# Reading a minibinder interface, one substitution at a time

The target is a bacterial 2-C-methyl-D-erythritol 2,4-cyclodiphosphate synthase, and the starting design is a 65-residue minibinder. Every structure here is a computed model, and every gain, loss or tie is a calculated estimate, not a measurement.

Target sequence: MSDLRIGLGVDAHALEEGVPLVLGGVHIDHPRGLAGHSDGDVIAHALADALLGAAGLADIGALFPSDDERYRGADSLELLAEAYRRVREAGYELVNADCVLVGQQPKIALHREEMRRLLAAALGVEAGRVNVRATTTDRLGFTGRGEGLAAEAVALLRR

Starting design: DMLWPYIFALKLGLPTIKGYVEEGRRSGDADLLRAAEEAKARVEAEIARSVVEYERRERARRAAQ

Modelled complex:
């Protein structure tokens, strides 16, 4: 008998002028980046929360508090790797994950494969286990106004 | 004010989870079905709570105008 667990993680950050943009581990040349104490990588954060949630562990904010100087400007792929180590210590392994970026700009189609490779490498899994997609909300207004980006991830774990 | 994008992102995860529900039913995989139904319930509850909070913030914002 398998012990399957499914988790969903979500993260959203405002876009700010002059802040570097990191998505799925990729540094993207863009006039605005995502506000936060780490590098603001909403894709990596959503995936980490999906993994942690599926394993029944505390979320990324609890594990890596925003007011902790140790994580100021932290590489979100390193935070992701640490989250997955704790998931593995709990006895779970990733079956597959699906990540979706939500926003108007930037378009990430040309970066998608690199994001998959970097996310999977951070987890120590084959790239085929991690998918990255994008969508817009051009009819819903909030991201159509360019105020921020959001991401969601669904992870299937087994033990 | 990123609460609305958060709610939208939660809703985008439901089709994937519902796909696991359908697969669990079709295959007779009771563990997958249980896991998917539990995940669906958790996400639906979080959406409901977040919508309530979003509506409170909108009322407060309008009252401050």
């Amino acid at each position: 008998m398998s012990d399957l667990r499914i988790g969903l993680g979500v993260d959203a950050h405002a876009l700010e002028e002059g802040v570097p943009l990191v998505l799925g581990g990729v540094h993207i040349d863009h006039p605005r980046g995502l506000a936060g104490h780490s590098d603001g990588d909403v894709i990596a954060h959503a995936l980490a929360d999906a993994l942690l949630g599926a394993a029944g562990l505390a979320d990324i904010g609890a594990l890596f508090p925003s007011d902790d100087e140790r994580y100021r400007g932290a590489d979100s792929l390193e935070l992701l790797a640490e989250a997955y180590r704790r998931v593995r210590e709990a006895g779970y392994e990733l079956v597959n994950a699906d990540c979706v970026l939500v926003g108007q700009q930037p378009k990430i189609a040309l970066h998608r494969e690199e994001m998959r490779r970097l996310l999977a490498a951070a987890l120590g899994v084959e790239a085929g286990r991690v998918n990255v997609r994008a969508t817009t909300t051009d009819r819903l207004g909030f991201t159509g106004r360019g105020e921020g980006l959001a991401a969601e991830a669904v992870a299937l774990l087994r033990r | 004010d990123m609460l609305w994008p958060y709610i939208f992102a939660l809703k985008l995860g439901l089709p994937t989870i519902k796909g696991y529900v359908e697969e669990g039913r079709r295959s007779g995989d009771a563990d997958l079905l249980r896991a998917a139904e539990e995940a669906k319930a958790r996400v639906e509850a979080e959406i409901a709570r977040s919508v309530v909070e979003y509506e409170r913030r909108e009322r407060a914002r309008r009252a401050a105008q």

The binder lays two helices across the target's strands. In helix 1, W4, P5 and F8 meet the target's L140, F142 and V102, while Y6 through Y20 cover a strip including the target's V10, V154 and L156. Helix 2 follows the target's N-terminal stretch from D3 to L8. Every substitution below is made in the binder and compared with the running best, initially this design.

## Step 1: W4F

Q: What happens when W4, early in helix 1, becomes phenylalanine?

A: Predicted binding is about the same. Tryptophan rests against the target's L140, whereas the smaller ring meets neighbouring G141. One loop contact seems to stand in for the other, and W4 stays.

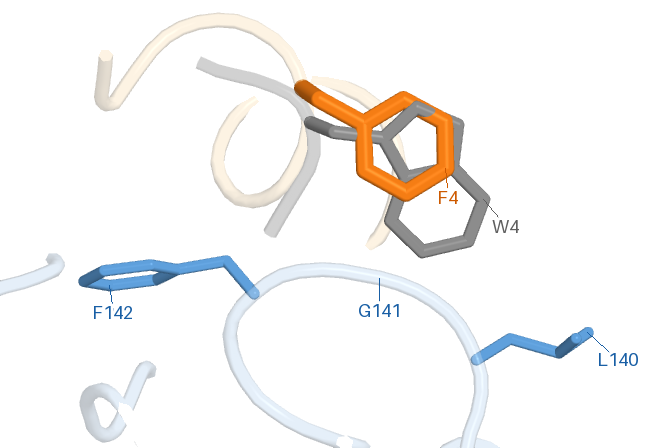
W4F beside the target's L140, G141 and F142, with the old side chain gray, the new one orange and target residues blue. Throughout, dashed lines are the polar contacts of just the one model drawn; the text follows the consensus of the predictions, so the two can differ.

## Step 2: R34K

Q: How does lysine compare with arginine at position 34 of helix 2?

A: It underperforms in silico. R34 forms a salt bridge with the target's D3 and a hydrogen bond to the backbone of L4, despite the like charge of the target's R5 nearby. K34 keeps no lasting contact. Lysine preserves the charge but lacks arginine's reach and broad hydrogen-bonding group, which may matter in this particular model. R34 is retained.

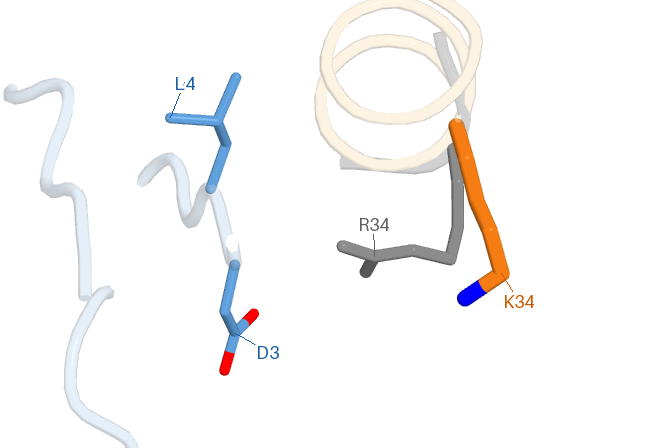
R34K near the target's D3 and L4.

## Step 3: P5D

Q: What does aspartate do in place of P5, near the start of helix 1?

A: Predicted binding is stronger. Proline touches only the target's F142. Aspartate nestles against G141, F142 and T143, hydrogen-bonding to the backbone of the last two and to the T143 side chain.

These residues lie where a target helix begins, and the first turn of a helix has free backbone NH groups that suit a carboxylate. Such capping probably explains the gain. P5D enters the running best.

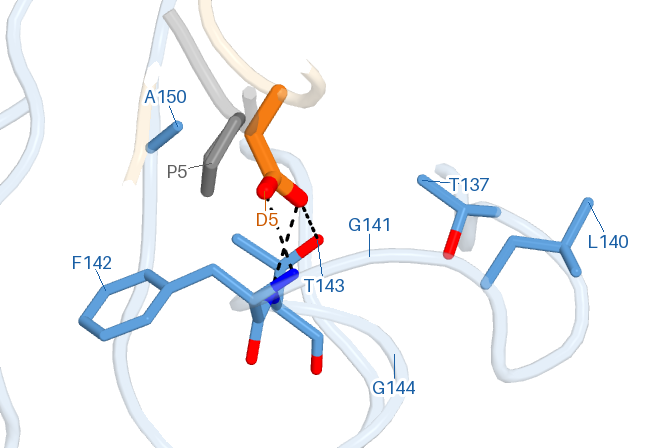
P5D with the target's G141, F142, T143 and G144 among the surrounding residues.

## Step 4: F8Y

Q: What follows from adding a hydroxyl to F8 in helix 1?

A: The predicted outcome is a tie. Both rings lie against the target's V102 and T137, and tyrosine adds a hydrogen bond to the backbone of T136. That bond may only repay the cost of taking the hydroxyl out of water. F8 remains.

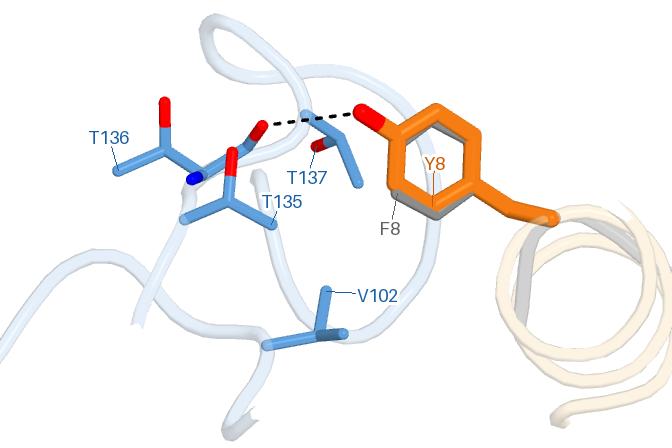
F8Y among the target's V102, T135, T136 and T137.

## Step 5: P15A

Q: How does the design respond to alanine at P15, midway along helix 1?

A: It outperforms the running best in silico. Neither residue holds a contact with the target, but others shift. The binder's A9 now reaches the target's E152, I17 reaches I6, and L32 reaches L156, while the binder's L10 leaves V10.

Proline interrupts a helix's backbone hydrogen bonds, whereas alanine favours helix formation. A more regular helix plausibly seats the whole binding face better. P15A is carried forward with P5D.

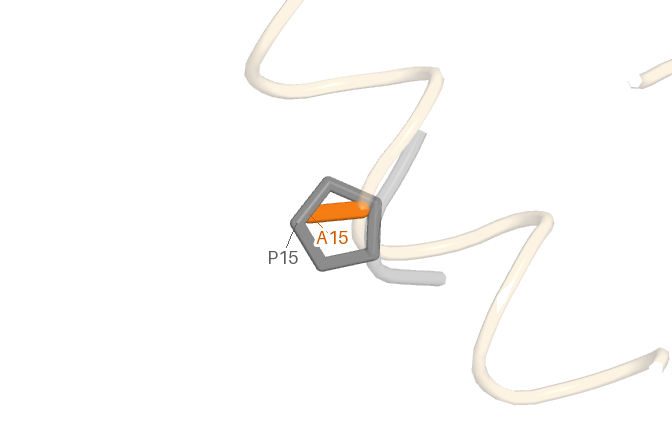
P15A, with no target residue close enough to be drawn.

## Step 6: D31A

Q: What is the effect of replacing D31 in helix 2 with alanine?

A: Predicted binding holds level. D31 touches the target's L4 and sits near the like-charged D3. Alanine keeps the L4 contact and removes the charge, so any repulsion appears mild, perhaps screened by solvent. D31 stays.

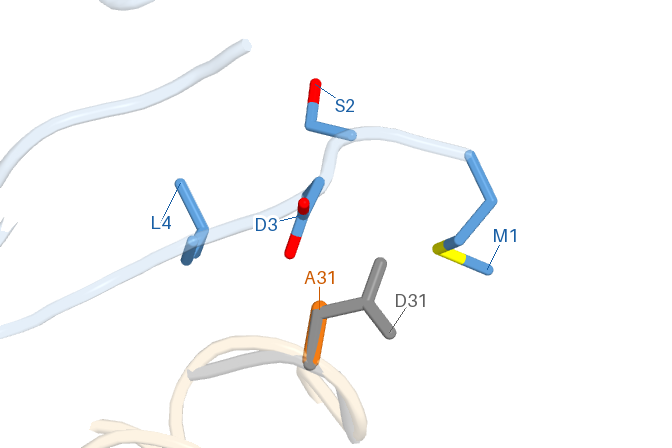
D31A beside the target's S2, D3 and L4.

## Step 7: W4Y

Q: How does tyrosine fare at position 4?

A: It matches the running best in silico. W4 by now lies against the target's T137, L140 and G141, and tyrosine covers the same residues. Taken with W4F, this suggests that the loop accommodates different aromatic rings about equally. W4 is kept.

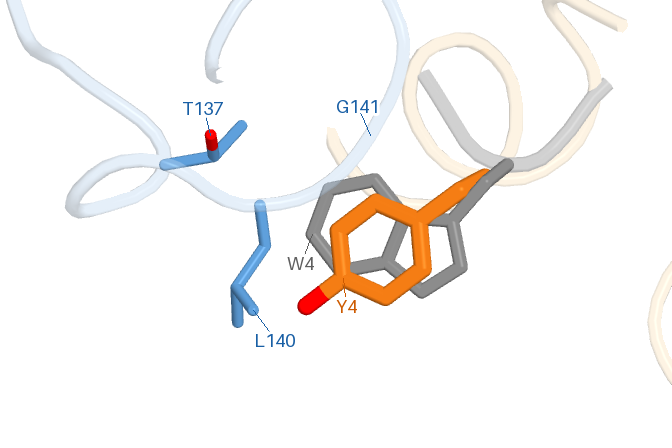
W4Y against the target's T137, L140 and G141.

## Step 8: L12Q

Q: What happens when L12 in helix 1 becomes a polar glutamine?

A: There is no clear change in predicted binding. Leucine contacts the target's V100 and E152. Glutamine keeps E152 and trades V100 for T135, while the binder's T16 gains a hydrogen bond to the target's D98. This patch mixes polar and nonpolar groups, which may let either side chain fit. L12 remains.

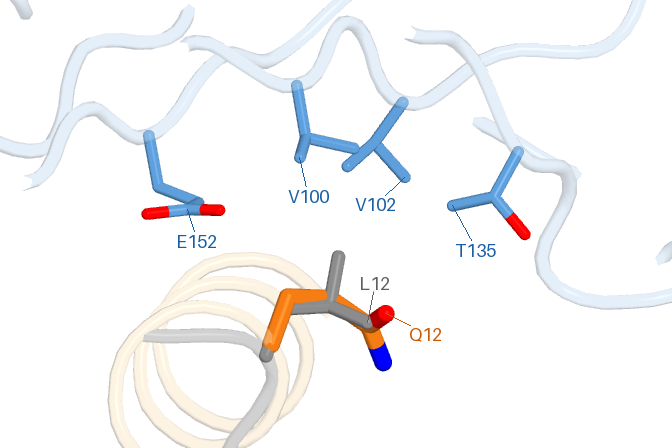
L12Q among the target's V100, V102, T135 and E152.

## Step 9: R34S

Q: What does shortening R34 to serine do?

A: In silico, the designs perform alike. In the current running best, R34 retains its hydrogen bond to the target's L4 backbone but no longer bridges to D3. Serine makes no persistent contact. With the salt bridge already gone, there may be less to lose than at step 2, though the different backgrounds leave this uncertain. R34 stays.

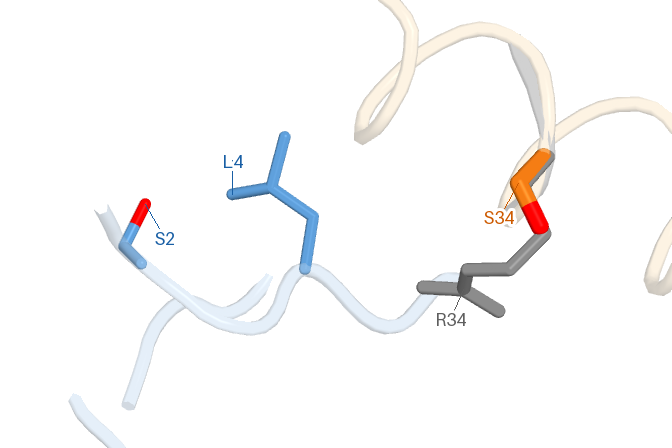
R34S near the target's S2 and L4.

## Step 10: T16R

Q: How does arginine behave in place of T16 in helix 1?

A: Predicted binding is essentially unchanged. Threonine touches the target's V154, and arginine keeps that contact while forming a salt bridge with D98. Elsewhere the binder's L10 regains the target's V10, but I17 loses V154 and L32 loses L156. The new ion pair may be offset by this rearranged packing. T16 is retained.

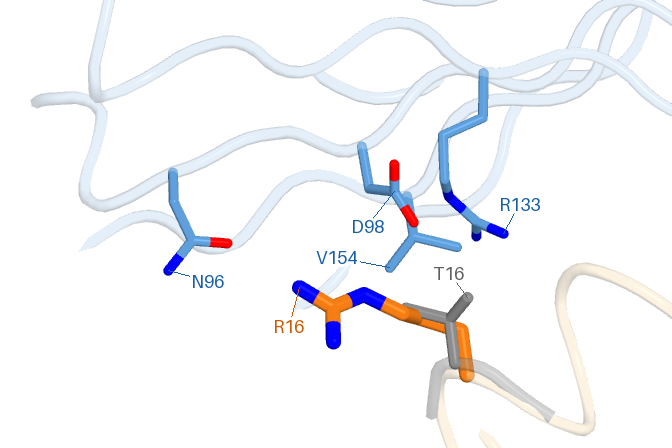
T16R with the target's N96, D98, R133 and V154.

## Step 11: D31L

Q: What about leucine at position 31?

A: The computed result is a draw. Leucine removes the negative charge near the target's D3 and touches S2 as well as L4, while the binder's R34 loses its backbone hydrogen bond. Together with D31A, this suggests that the position has little influence. D31 is kept.

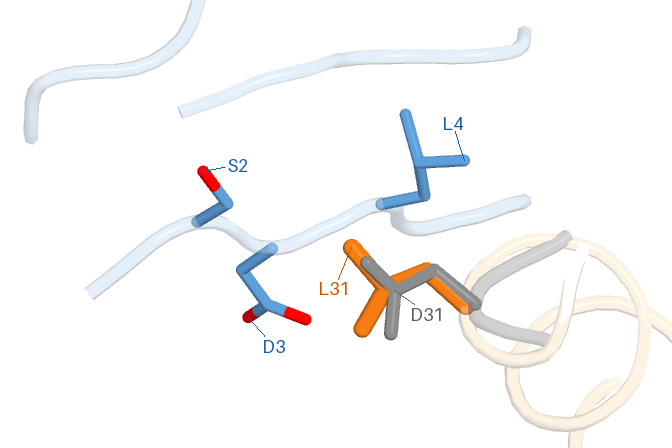
D31L next to the target's S2, D3 and L4.

## Step 12: A9R

Q: What happens when A9 in helix 1 grows into arginine?

A: Predicted binding is weaker. Alanine sits against the target's V10 and E152. Arginine keeps both, extends to A150 and A151, and hydrogen-bonds to the backbone of D11, but forms no salt bridge with E152. The binder's T16 also gains a hydrogen bond to the target's D98.

However, the binder's M2 loses the target's A12, and D5 loses its packing against T143. The bulky side chain probably nudges the start of helix 1 out of place, costing more than the new contacts return. A9 stays.

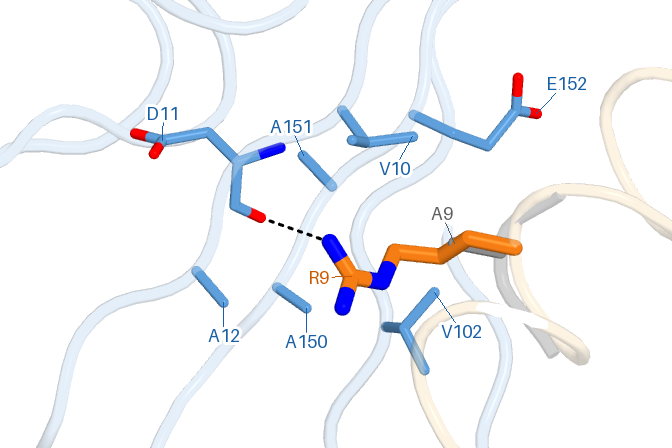
A9R with the target's V10, D11, A150, A151 and E152 nearby.

## Step 13: R34E

Q: What does reversing the charge at position 34 do?

A: It leaves predicted binding about where it was. Glutamate gives up arginine's hydrogen bond to the target's L4 backbone and touches S2 instead. A positive charge seems unnecessary here in this background. The running best keeps R34.

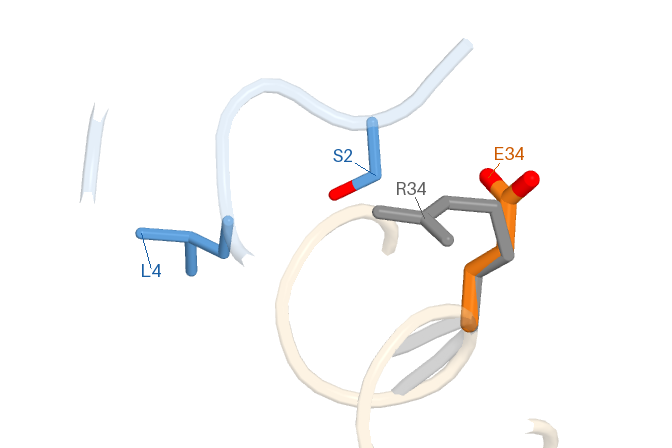
R34E close to the target's S2 and L4.

## Step 14: Y20F

Q: How does the design fare without the hydroxyl of Y20 in helix 1?

A: It performs comparably in silico. Phenylalanine still lies against the target's I6 and L156 but cannot hydrogen-bond to N96. The binder's M2 and L10 pick up the target's H13 and V10, respectively, while L32 loses L156. The hydroxyl appears dispensable when the ring remains. Y20 stays.

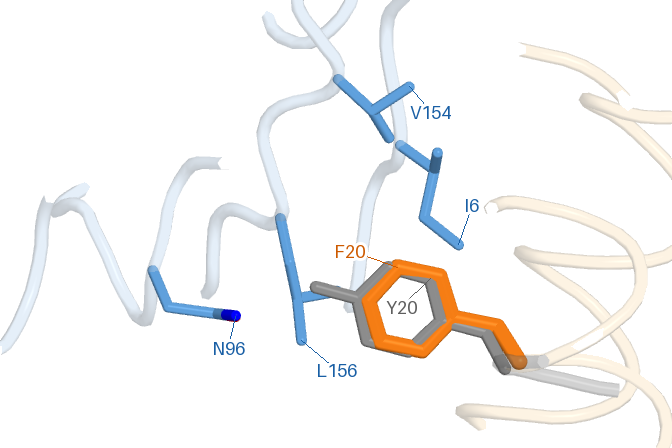
Y20F among the target's I6, N96, V154 and L156.

## Step 15: L12I

Q: What is the effect of exchanging L12 for its isomer, isoleucine?

A: The two are on a par in predicted binding. Both contact the target's V100 and E152. Since glutamine is also tolerated, this site seems undemanding about branching and polarity among side chains of similar size. L12 is retained.

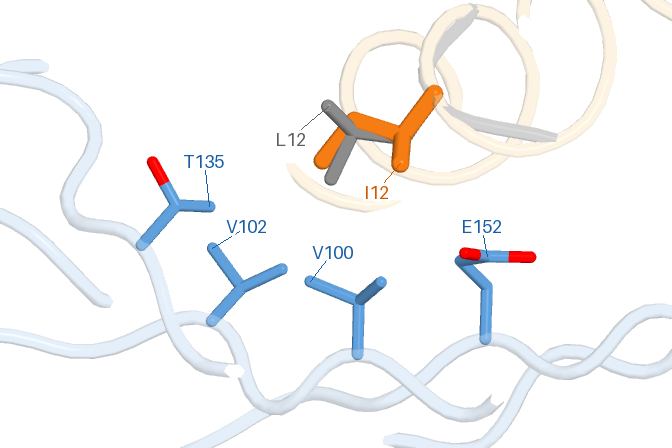
L12I beside the target's V100, V102, T135 and E152.

## Step 16: R34W

Q: How does a large aromatic ring do at position 34?

A: Predicted binding shows no real shift. Tryptophan exchanges the hydrogen bond to the target's L4 backbone for contact with S2, and the binder's D31 gains a backbone hydrogen bond to S2. Serine, glutamate and tryptophan all tie with arginine in this background, suggesting a permissive edge of the interface. R34 remains.

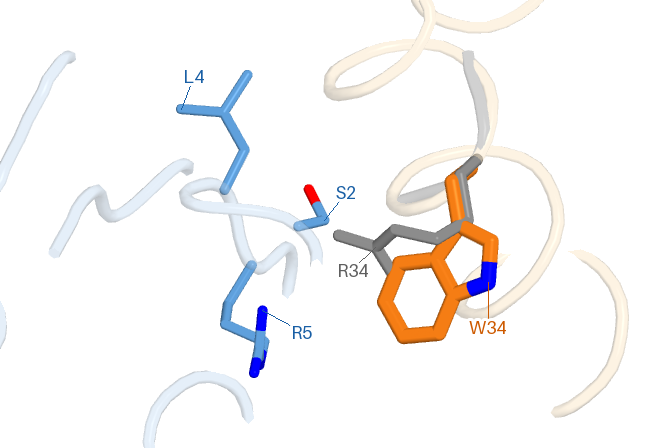
R34W alongside the target's S2, L4 and R5.

## The overall best

The best design is P5D/P15A, reached at step 5. It far outperforms the starting design in silico, and its interface is predicted with confidence.

Final design: DMLWDYIFALKLGLATIKGYVEEGRRSGDADLLRAAEEAKARVEAEIARSVVEYERRERARRAAQ

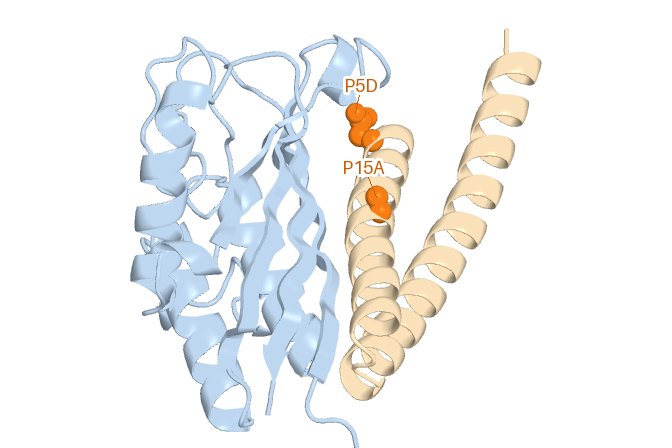
The whole final complex, with the target pale blue, the binder pale orange and the P5D/P15A side chains as orange spheres.

## What this target wants from a binder

The predictions favor aspartate at binder position 5, hydrogen-bonding to the target's F142 and T143, and alanine over proline at position 15, probably to keep helix 1 regular. Position 9, facing the target's V10 and E152, does better with alanine than arginine, so bulk there is best avoided.

Aromatic rings at binder positions 4, 8 and 20 cover the target's L140 loop, V102 and the I6/L156 patch, respectively. The rings tried are interchangeable, though nonaromatic replacements are untested. The binder's Y6, I17, L32, A35, A39 and V43 supply further nonpolar contact along the strands, and R42 bonds to the target's I6 backbone, but none of these is varied.

Binder positions 12, 16 and 31 tolerate the alternatives tried. So does 34 in the final background, although lysine there weakens predicted binding in the starting design. Adding a hydrogen bond at 8 or a salt bridge at 16 brings no computed gain by itself. The models favor polar groups that fit the target closely while leaving the helices well seated.